Antibody Fv design against a STAS-like domain protein

An exposed phenylalanine marks this site on a STAS-like domain-containing protein from Alteromonadales. It sits in a loop beside a glutamate, with a glycine-rich loop nearby. The structures and outcomes here are all computed, so effects on binding are a prediction model's plausible guesses and not measurements.

Target sequence: MSEGIMEYKINLAKDFSEFPFGRYKDTDGEFTGEAFREDHLRPILIKIKSEDTLLIDLADVAIGIGSSFLNESFAGAVKKGYIDKESFLKILKIKCDDDLYEKEIKEYIIDATMNKNARS

Starting Fv: VH: EVQLLESGGGLVQPGGSLRLSCAASGFDISDYVNMWVRQAPGKGLEWVSGIGSYTGSAVYADSVKGRFTISRDNSKNTLYLQMNSLRAEDTAVYYCAYRTPRSSSGRLRYIWGQGTMVTVSS VL: DIQMTQSPSTLSASVGDRVTITCRASQSIDNFLAWYQQKPGKAPKLLIYKGSTLQSGVPSRFSGSGSGTEFTLTISSLQPDDFATYYCQQQMNLYTFGQGTKVEIK

Predicted structure:
Amino acid sequence: MSEGIMEYKINLAKDFSEFPFGRYKDTDGEFTGEAFREDHLRPILIKIKSEDTLLIDLADVAIGIGSSFLNESFAGAVKKGYIDKESFLKILKIKCDDDLYEKEIKEYIIDATMNKNARS
Amino acid sequence: EVQLLESGGGLVQPGGSLRLSCAASGFDISDYVNMWVRQAPGKGLEWVSGIGSYTGSAVYADSVKGRFTISRDNSKNTLYLQMNSLRAEDTAVYYCAYRTPRSSSGRLRYIWGQGTMVTVSS
Amino acid sequence: DIQMTQSPSTLSASVGDRVTITCRASQSIDNFLAWYQQKPGKAPKLLIYKGSTLQSGVPSRFSGSGSGTEFTLTISSLQPDDFATYYCQQQMNLYTFGQGTKVEIK
Repeated sequence: MSEGIMEYKINLAKDFSEFPFGRYKDTDGEFTGEAFREDHLRPILIKIKSEDTLLIDLADVAIGIGSSFLNESFAGAVKKGYIDKESFLKILKIKCDDDLYEKEIKEYIIDATMNKNARS
Repeated sequence: EVQLLESGGGLVQPGGSLRLSCAASGFDISDYVNMWVRQAPGKGLEWVSGIGSYTGSAVYADSVKGRFTISRDNSKNTLYLQMNSLRAEDTAVYYCAYRTPRSSSGRLRYIWGQGTMVTVSS
Repeated sequence: DIQMTQSPSTLSASVGDRVTITCRASQSIDNFLAWYQQKPGKAPKLLIYKGSTLQSGVPSRFSGSGSGTEFTLTISSLQPDDFATYYCQQQMNLYTFGQGTKVEIK
């Protein structure tokens, strides 16, 4: 009977696209932050436990990753209620050539507020 | 030795079609991001399309989206650009180009073809 | 939809001159900018990527600087082989080239 710690891994380039760009599928194309969040982040985030980790490897992408993509994918997960921000910051690890993505992603998560229908 | 054999260019009427080919030897195109870049006579460079090394994700410039299709046949180590509904403004030299992913070995390798002329004229 | 604007469009210089070309992006592209050299009838050659990283085999007289929206290519002492057209390219929202800068002999 094992409740072993899970180490989830997503390689953005290998698992999703070498060309992650834009926010929404219907305005920005196929490889958007919305698509990454719903197809790759959500399935893990809704089941991840506090002792688990999620490593997002960004190193192999063919383009720079813009703020619209990062915000819609990572902050969007908090806004959609798939994970609360404190839990996300605890389990999330970012692998990249440049520290700036990790800082940017974490800032978007910190600034996110879960959306509610009654909110204005 | 790295070699690229480019073909498929030429003269075509507006509305017509061409398929460009770029057959590679000396490296495996499936390890690279494959791209097409064009240059109209006397003008600057324009990126046209790319296809990823891992997922085969295809992306296009807005000027060609819906008319051009990038593809590759890994068994022939060959990159293609299918160009449909050609317009006069598509007249250009078309370069195939191959770029290693950012993280591979820490060394960026960029391989360019010599270019294939496409002329779209009545 | 990132627009790239190079200046100047044409530059006349002599061998030994220090040459500076600028490239401006319509929005921040962090350091995701490349510089290319192209001679007539030839494919472009990558000089610099990630704003300042010199490509292997490119002479050290070439250097790049800048981040965000403004970038500079510098040739510290122009050589006969350096008369060419230079392009910047943003590599963040797919790819967009600048319109080019032709460096001509004075």

Numbering is sequential along each chain. Initially, CDR-H2 lies against target S17, E18 and F19, while CDR-H3 and CDR-L3 follow target A59 to G66. Each variant is built on and compared with the reference, the best design so far.

Heavy-chain S53N with light-chain Q91Y is superior by the score and becomes the reference. In CDR-L3, the tyrosine keeps the backbone hydrogen bond to target G64 and adds packing against target I63 and G64. In CDR-H2, the asparagine keeps only the backbone bond to target E18, but heavy-chain T55 now engages that glutamate too. Either edit could account for the gain.

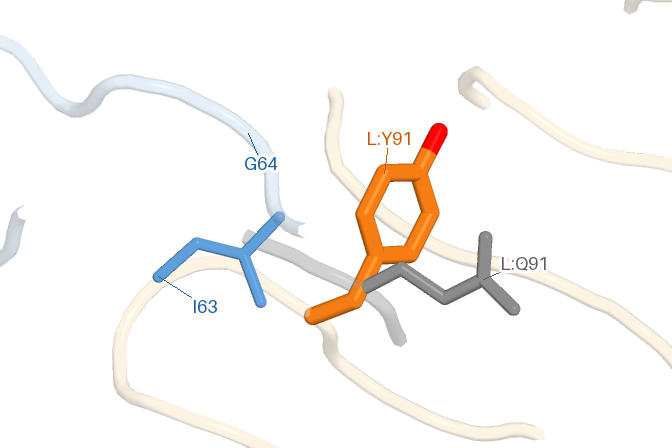
Light-chain Q91Y beside target I63 and G64, with the old side chain gray, the new one orange and target residues blue. Only one of the repeated predictions is pictured each time, with dashes for its possible hydrogen bonds; a bond that most other predictions lack is treated as absent in the text.

Light-chain Y91L is far inferior by the score. The backbone bond to target G64 survives, but leucine does not reproduce the ring's packing, and CDR-H2 loses contact with target F31. A branched side chain may fit this flat stretch poorly.

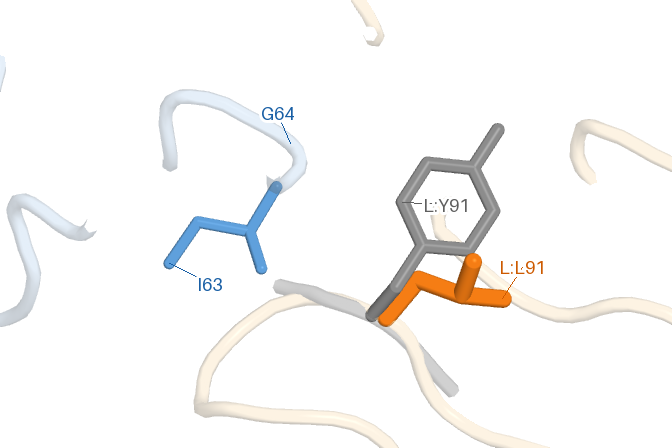
Light-chain Y91L with target I63 and G64.

Heavy-chain N53S plus light-chain D30N gives a greatly inferior score. Serine regains its extra bond to target E18, yet heavy-chain T55 lets go of target K14 and E18. In CDR-L1, asparagine removes a likely repulsion from target E104 but also loses a bond to the target S67 backbone.

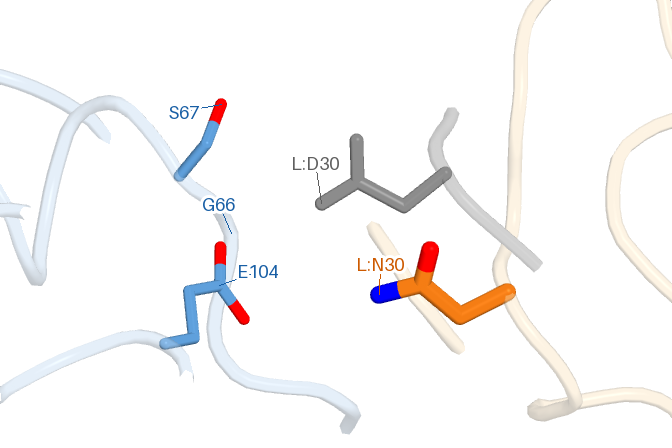
Light-chain D30N with target G66, S67 and E104.

The variant combining heavy-chain S104G and light-chain F32T is also far inferior by the score. The phenylalanine in CDR-L1 covers target G64, I65 and Y101, whereas threonine reaches only G64. The CDR-H3 position makes only glancing contact before and after, so the lost ring is the more visible suspect, though glycine could loosen the loop.

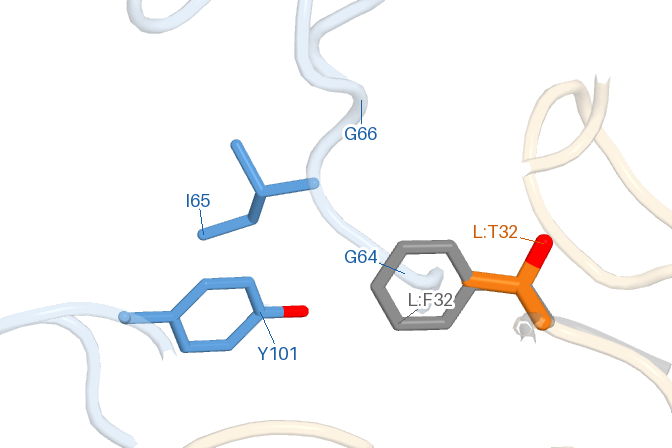
Light-chain F32T with target G64, I65, G66 and Y101.

With heavy-chain V59D, the score is markedly inferior. This CDR-H2 valine rests on target F19 and F31, while aspartate only grazes F19. A carboxylate is costly to strip of water and gains little against aromatic rings, which probably explains the drop.

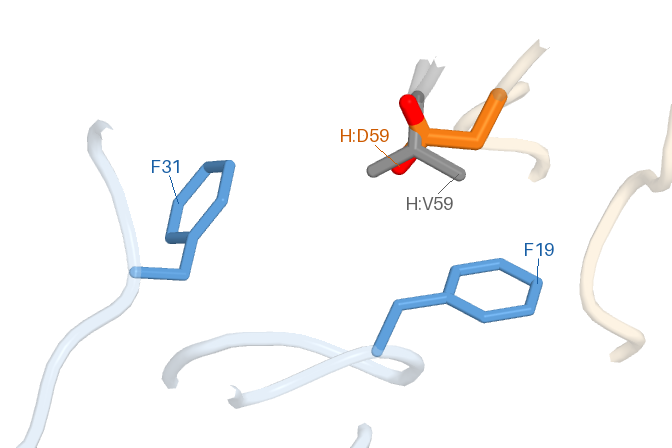
Heavy-chain V59D with target F19 and F31.

Heavy-chain I51T together with light-chain Y95T is far inferior by the score. The model cannot place this Fv reliably, so new contacts are unknown. The CDR-H2 isoleucine only brushes target F19, but the CDR-L3 tyrosine lies against target F19 and I63 and bonds to the target A62 backbone. Threonine is probably too small to replace it, although the edits cannot be separated.

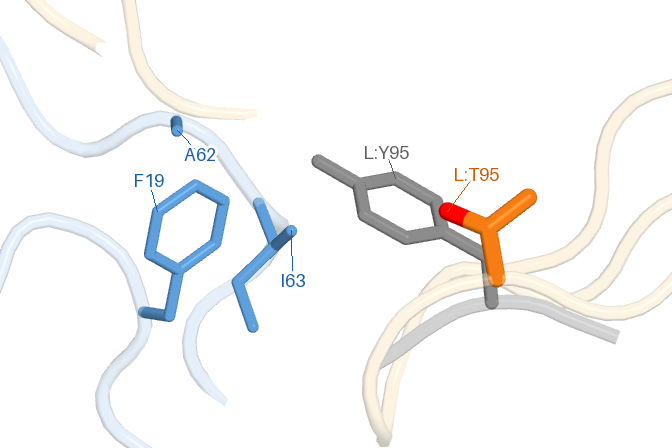
Light-chain Y95T with target F19, A62 and I63.

Light-chain D30N and Y91R make a variant that is inferior by the score. Arginine keeps the backbone bond to target G64 and trades ring packing for a bond to the target A62 backbone. The asparagine again gives up the bond to target S67, and light-chain L94 leaves target F19.

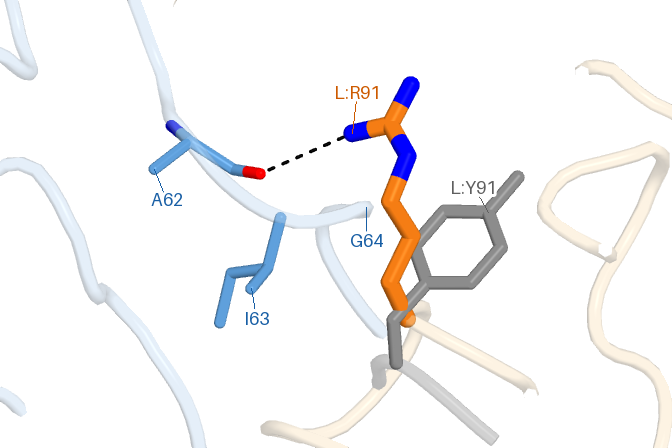
Light-chain Y91R with target A62, I63 and G64.

By the score, light-chain Y91I is inferior. Like leucine, isoleucine retains only the backbone bond to target G64, and CDR-H2 slips off target F31 despite new bonds elsewhere. Hydrophobic bulk alone does not seem to substitute for the ring.

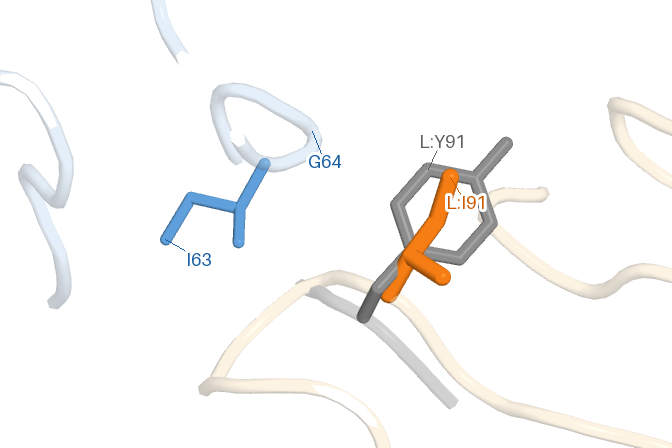
Light-chain Y91I with target I63 and G64.

Pairing heavy-chain Y54F with light-chain Y95H produces a far inferior score. Again no dependable binding orientation emerges. The CDR-H2 tyrosine sits among target K14, E18 and D60, and phenylalanine lacks a hydroxyl for bonding to D60. Histidine brings a smaller, more polar ring to the position facing target F19 and I63. Either change could be responsible.

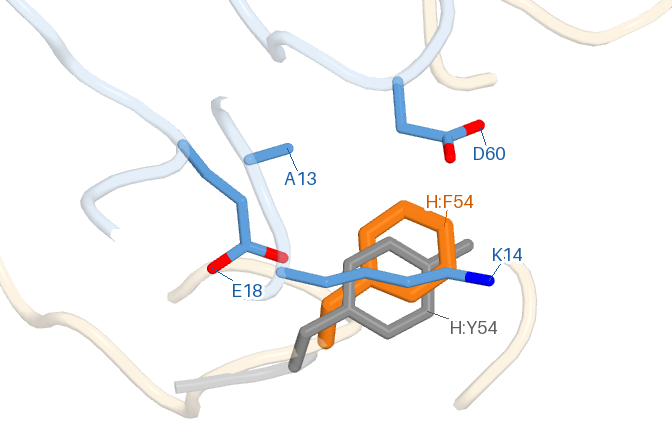
Heavy-chain Y54F with target A13, K14, E18 and D60.

Heavy-chain R99H with light-chain Y91G is about level with the reference by the score and is not kept. In CDR-H3, histidine rests against target A62 where arginine bonds to its backbone. Glycine retains the backbone bond to target G64, and heavy-chain R102 gains one to target V61. The contacts do not clearly explain the tie, but the ring at light-chain 91 appears dispensable in this pairing.

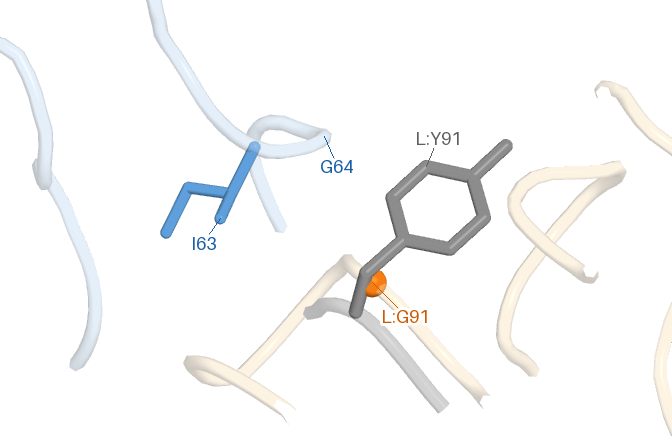
Light-chain Y91G with target I63 and G64.

Light-chain Y95F is superior by the score and is carried forward. The ring still lies against target F19 and I63, without the hydroxyl's bond to target A62. Heavy-chain S103 now bonds to the target V61 backbone and packs against A62, while light-chain Y91 loses its packing on target G64. Removing the hydroxyl may let CDR-H3 settle closer while preserving the large hydrophobic ring that threonine and histidine lack.

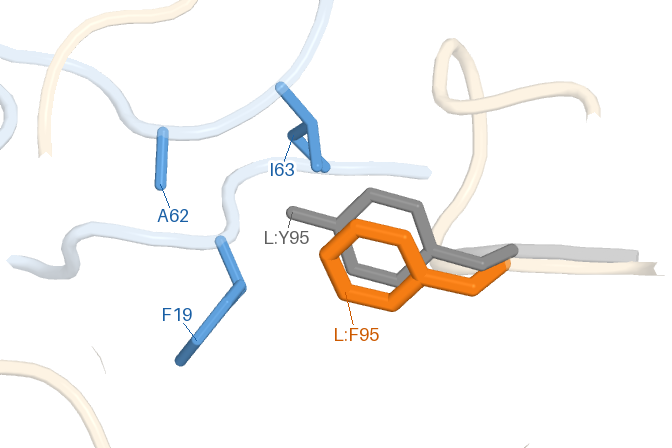
Light-chain Y95F with target F19, A62 and I63.

Light-chain F32Y leaves the score essentially unchanged, and the reference stays. Both rings cover target G64, and tyrosine swaps packing against target Y101 for a hydrogen bond to it, apparently an even trade.

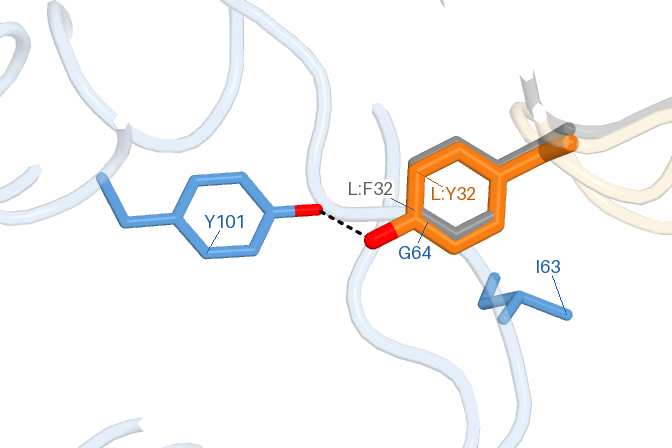
Light-chain F32Y with target I63, G64 and Y101.

Heavy-chain R102K and G106R, both in CDR-H3, are together superior by the score and enter the reference. Arginine at 102 forms salt bridges with target D60 and D97, while lysine keeps the D97 bridge and packs against D60. Position 106 has no lasting target contact either way. Extra positive charge may suit this acidic patch, but neither edit is tested alone.

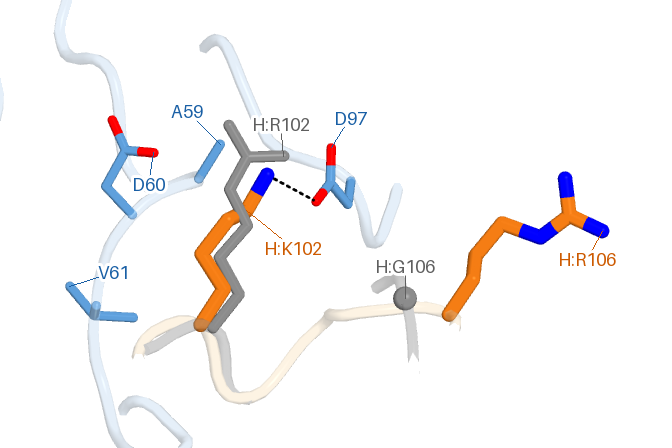
Heavy-chain R102K and G106R with target A59, D60, V61 and D97.

The score for light-chain F32N with M92E is far inferior. Asparagine still touches target G64. In CDR-L3, glutamate bonds to the target G66 backbone but loses methionine's packing against G64. Glycines expose flat backbone that nonpolar side chains can cover, so making both positions polar plausibly hurts.

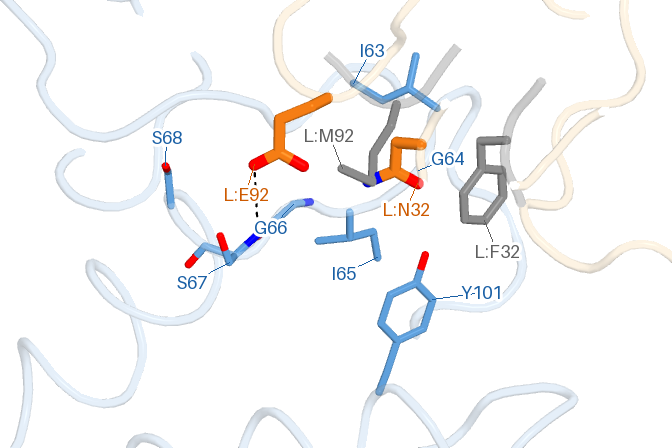
Light-chain M92E and F32N with target I63 through S68 and Y101.

Heavy-chain P101M plus light-chain Y91S proves inferior by the score. Proline and methionine both merely skim target V61 and A62, and serine keeps the backbone bond to target G64. The direct contacts explain little, though farther away heavy-chain Y54 loses packing against target D60 and heavy-chain T55 loses contacts with target K14 and E18.

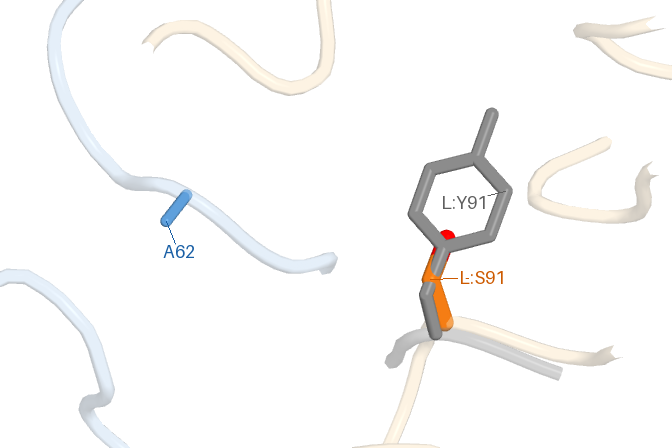
Light-chain Y91S with target A62.

Heavy-chain A58N with light-chain N93T comes out far inferior by the score. The CDR-H2 position loses its faint contact with target F31, while the CDR-L3 threonine packs more closely against target F21. The Fv shifts on the target and heavy-chain T55 loses its hold on target K14 and E18, which may outweigh that local gain.

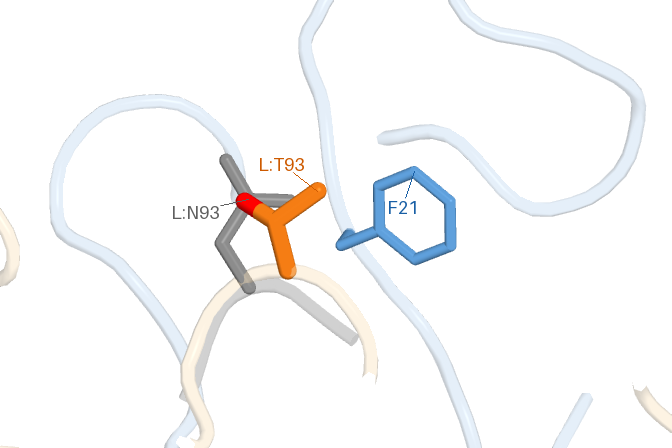
Light-chain N93T with target F21.

The best design overall carries heavy-chain S53N, R102K and G106R with light-chain Q91Y and Y95F. It is far superior to the start by the score, and its interface is predicted with confidence.

Final Fv: VH: EVQLLESGGGLVQPGGSLRLSCAASGFDISDYVNMWVRQAPGKGLEWVSGIGNYTGSAVYADSVKGRFTISRDNSKNTLYLQMNSLRAEDTAVYYCAYRTPKSSSRRLRYIWGQGTMVTVSS VL: DIQMTQSPSTLSASVGDRVTITCRASQSIDNFLAWYQQKPGKAPKLLIYKGSTLQSGVPSRFSGSGSGTEFTLTISSLQPDDFATYYCQQYMNLFTFGQGTKVEIK

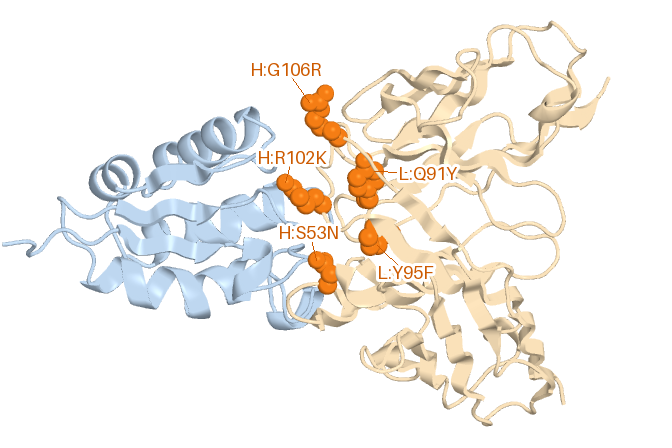
The final complex, with the target pale blue, the binder pale orange and side chains that differ from the start as orange spheres.

The predictions favor nonpolar cover for target F19, F31 and I63, supplied by valine at heavy-chain 59 and phenylalanine at light-chain 95. Along target G64 to G66, they favor an aromatic residue at light-chain 32, methionine at light-chain 92 and a backbone bond from light-chain 91. Tyrosine is the preferred residue at 91, although glycine ties when paired with heavy-chain R99H.

On the polar side, the favored design surrounds target E18 with hydrogen bonds from heavy-chain N53, Y54, T55 and S57. Heavy-chain S103 bonds to the target backbone around V61, and heavy-chain K102 offers positive charge near target D60 and D97. The predictions argue against aspartate at heavy-chain 59 and against leucine or isoleucine at light-chain 91. Smaller polar residues at light-chain 32 and 95 also look best avoided, though that evidence comes only from paired edits.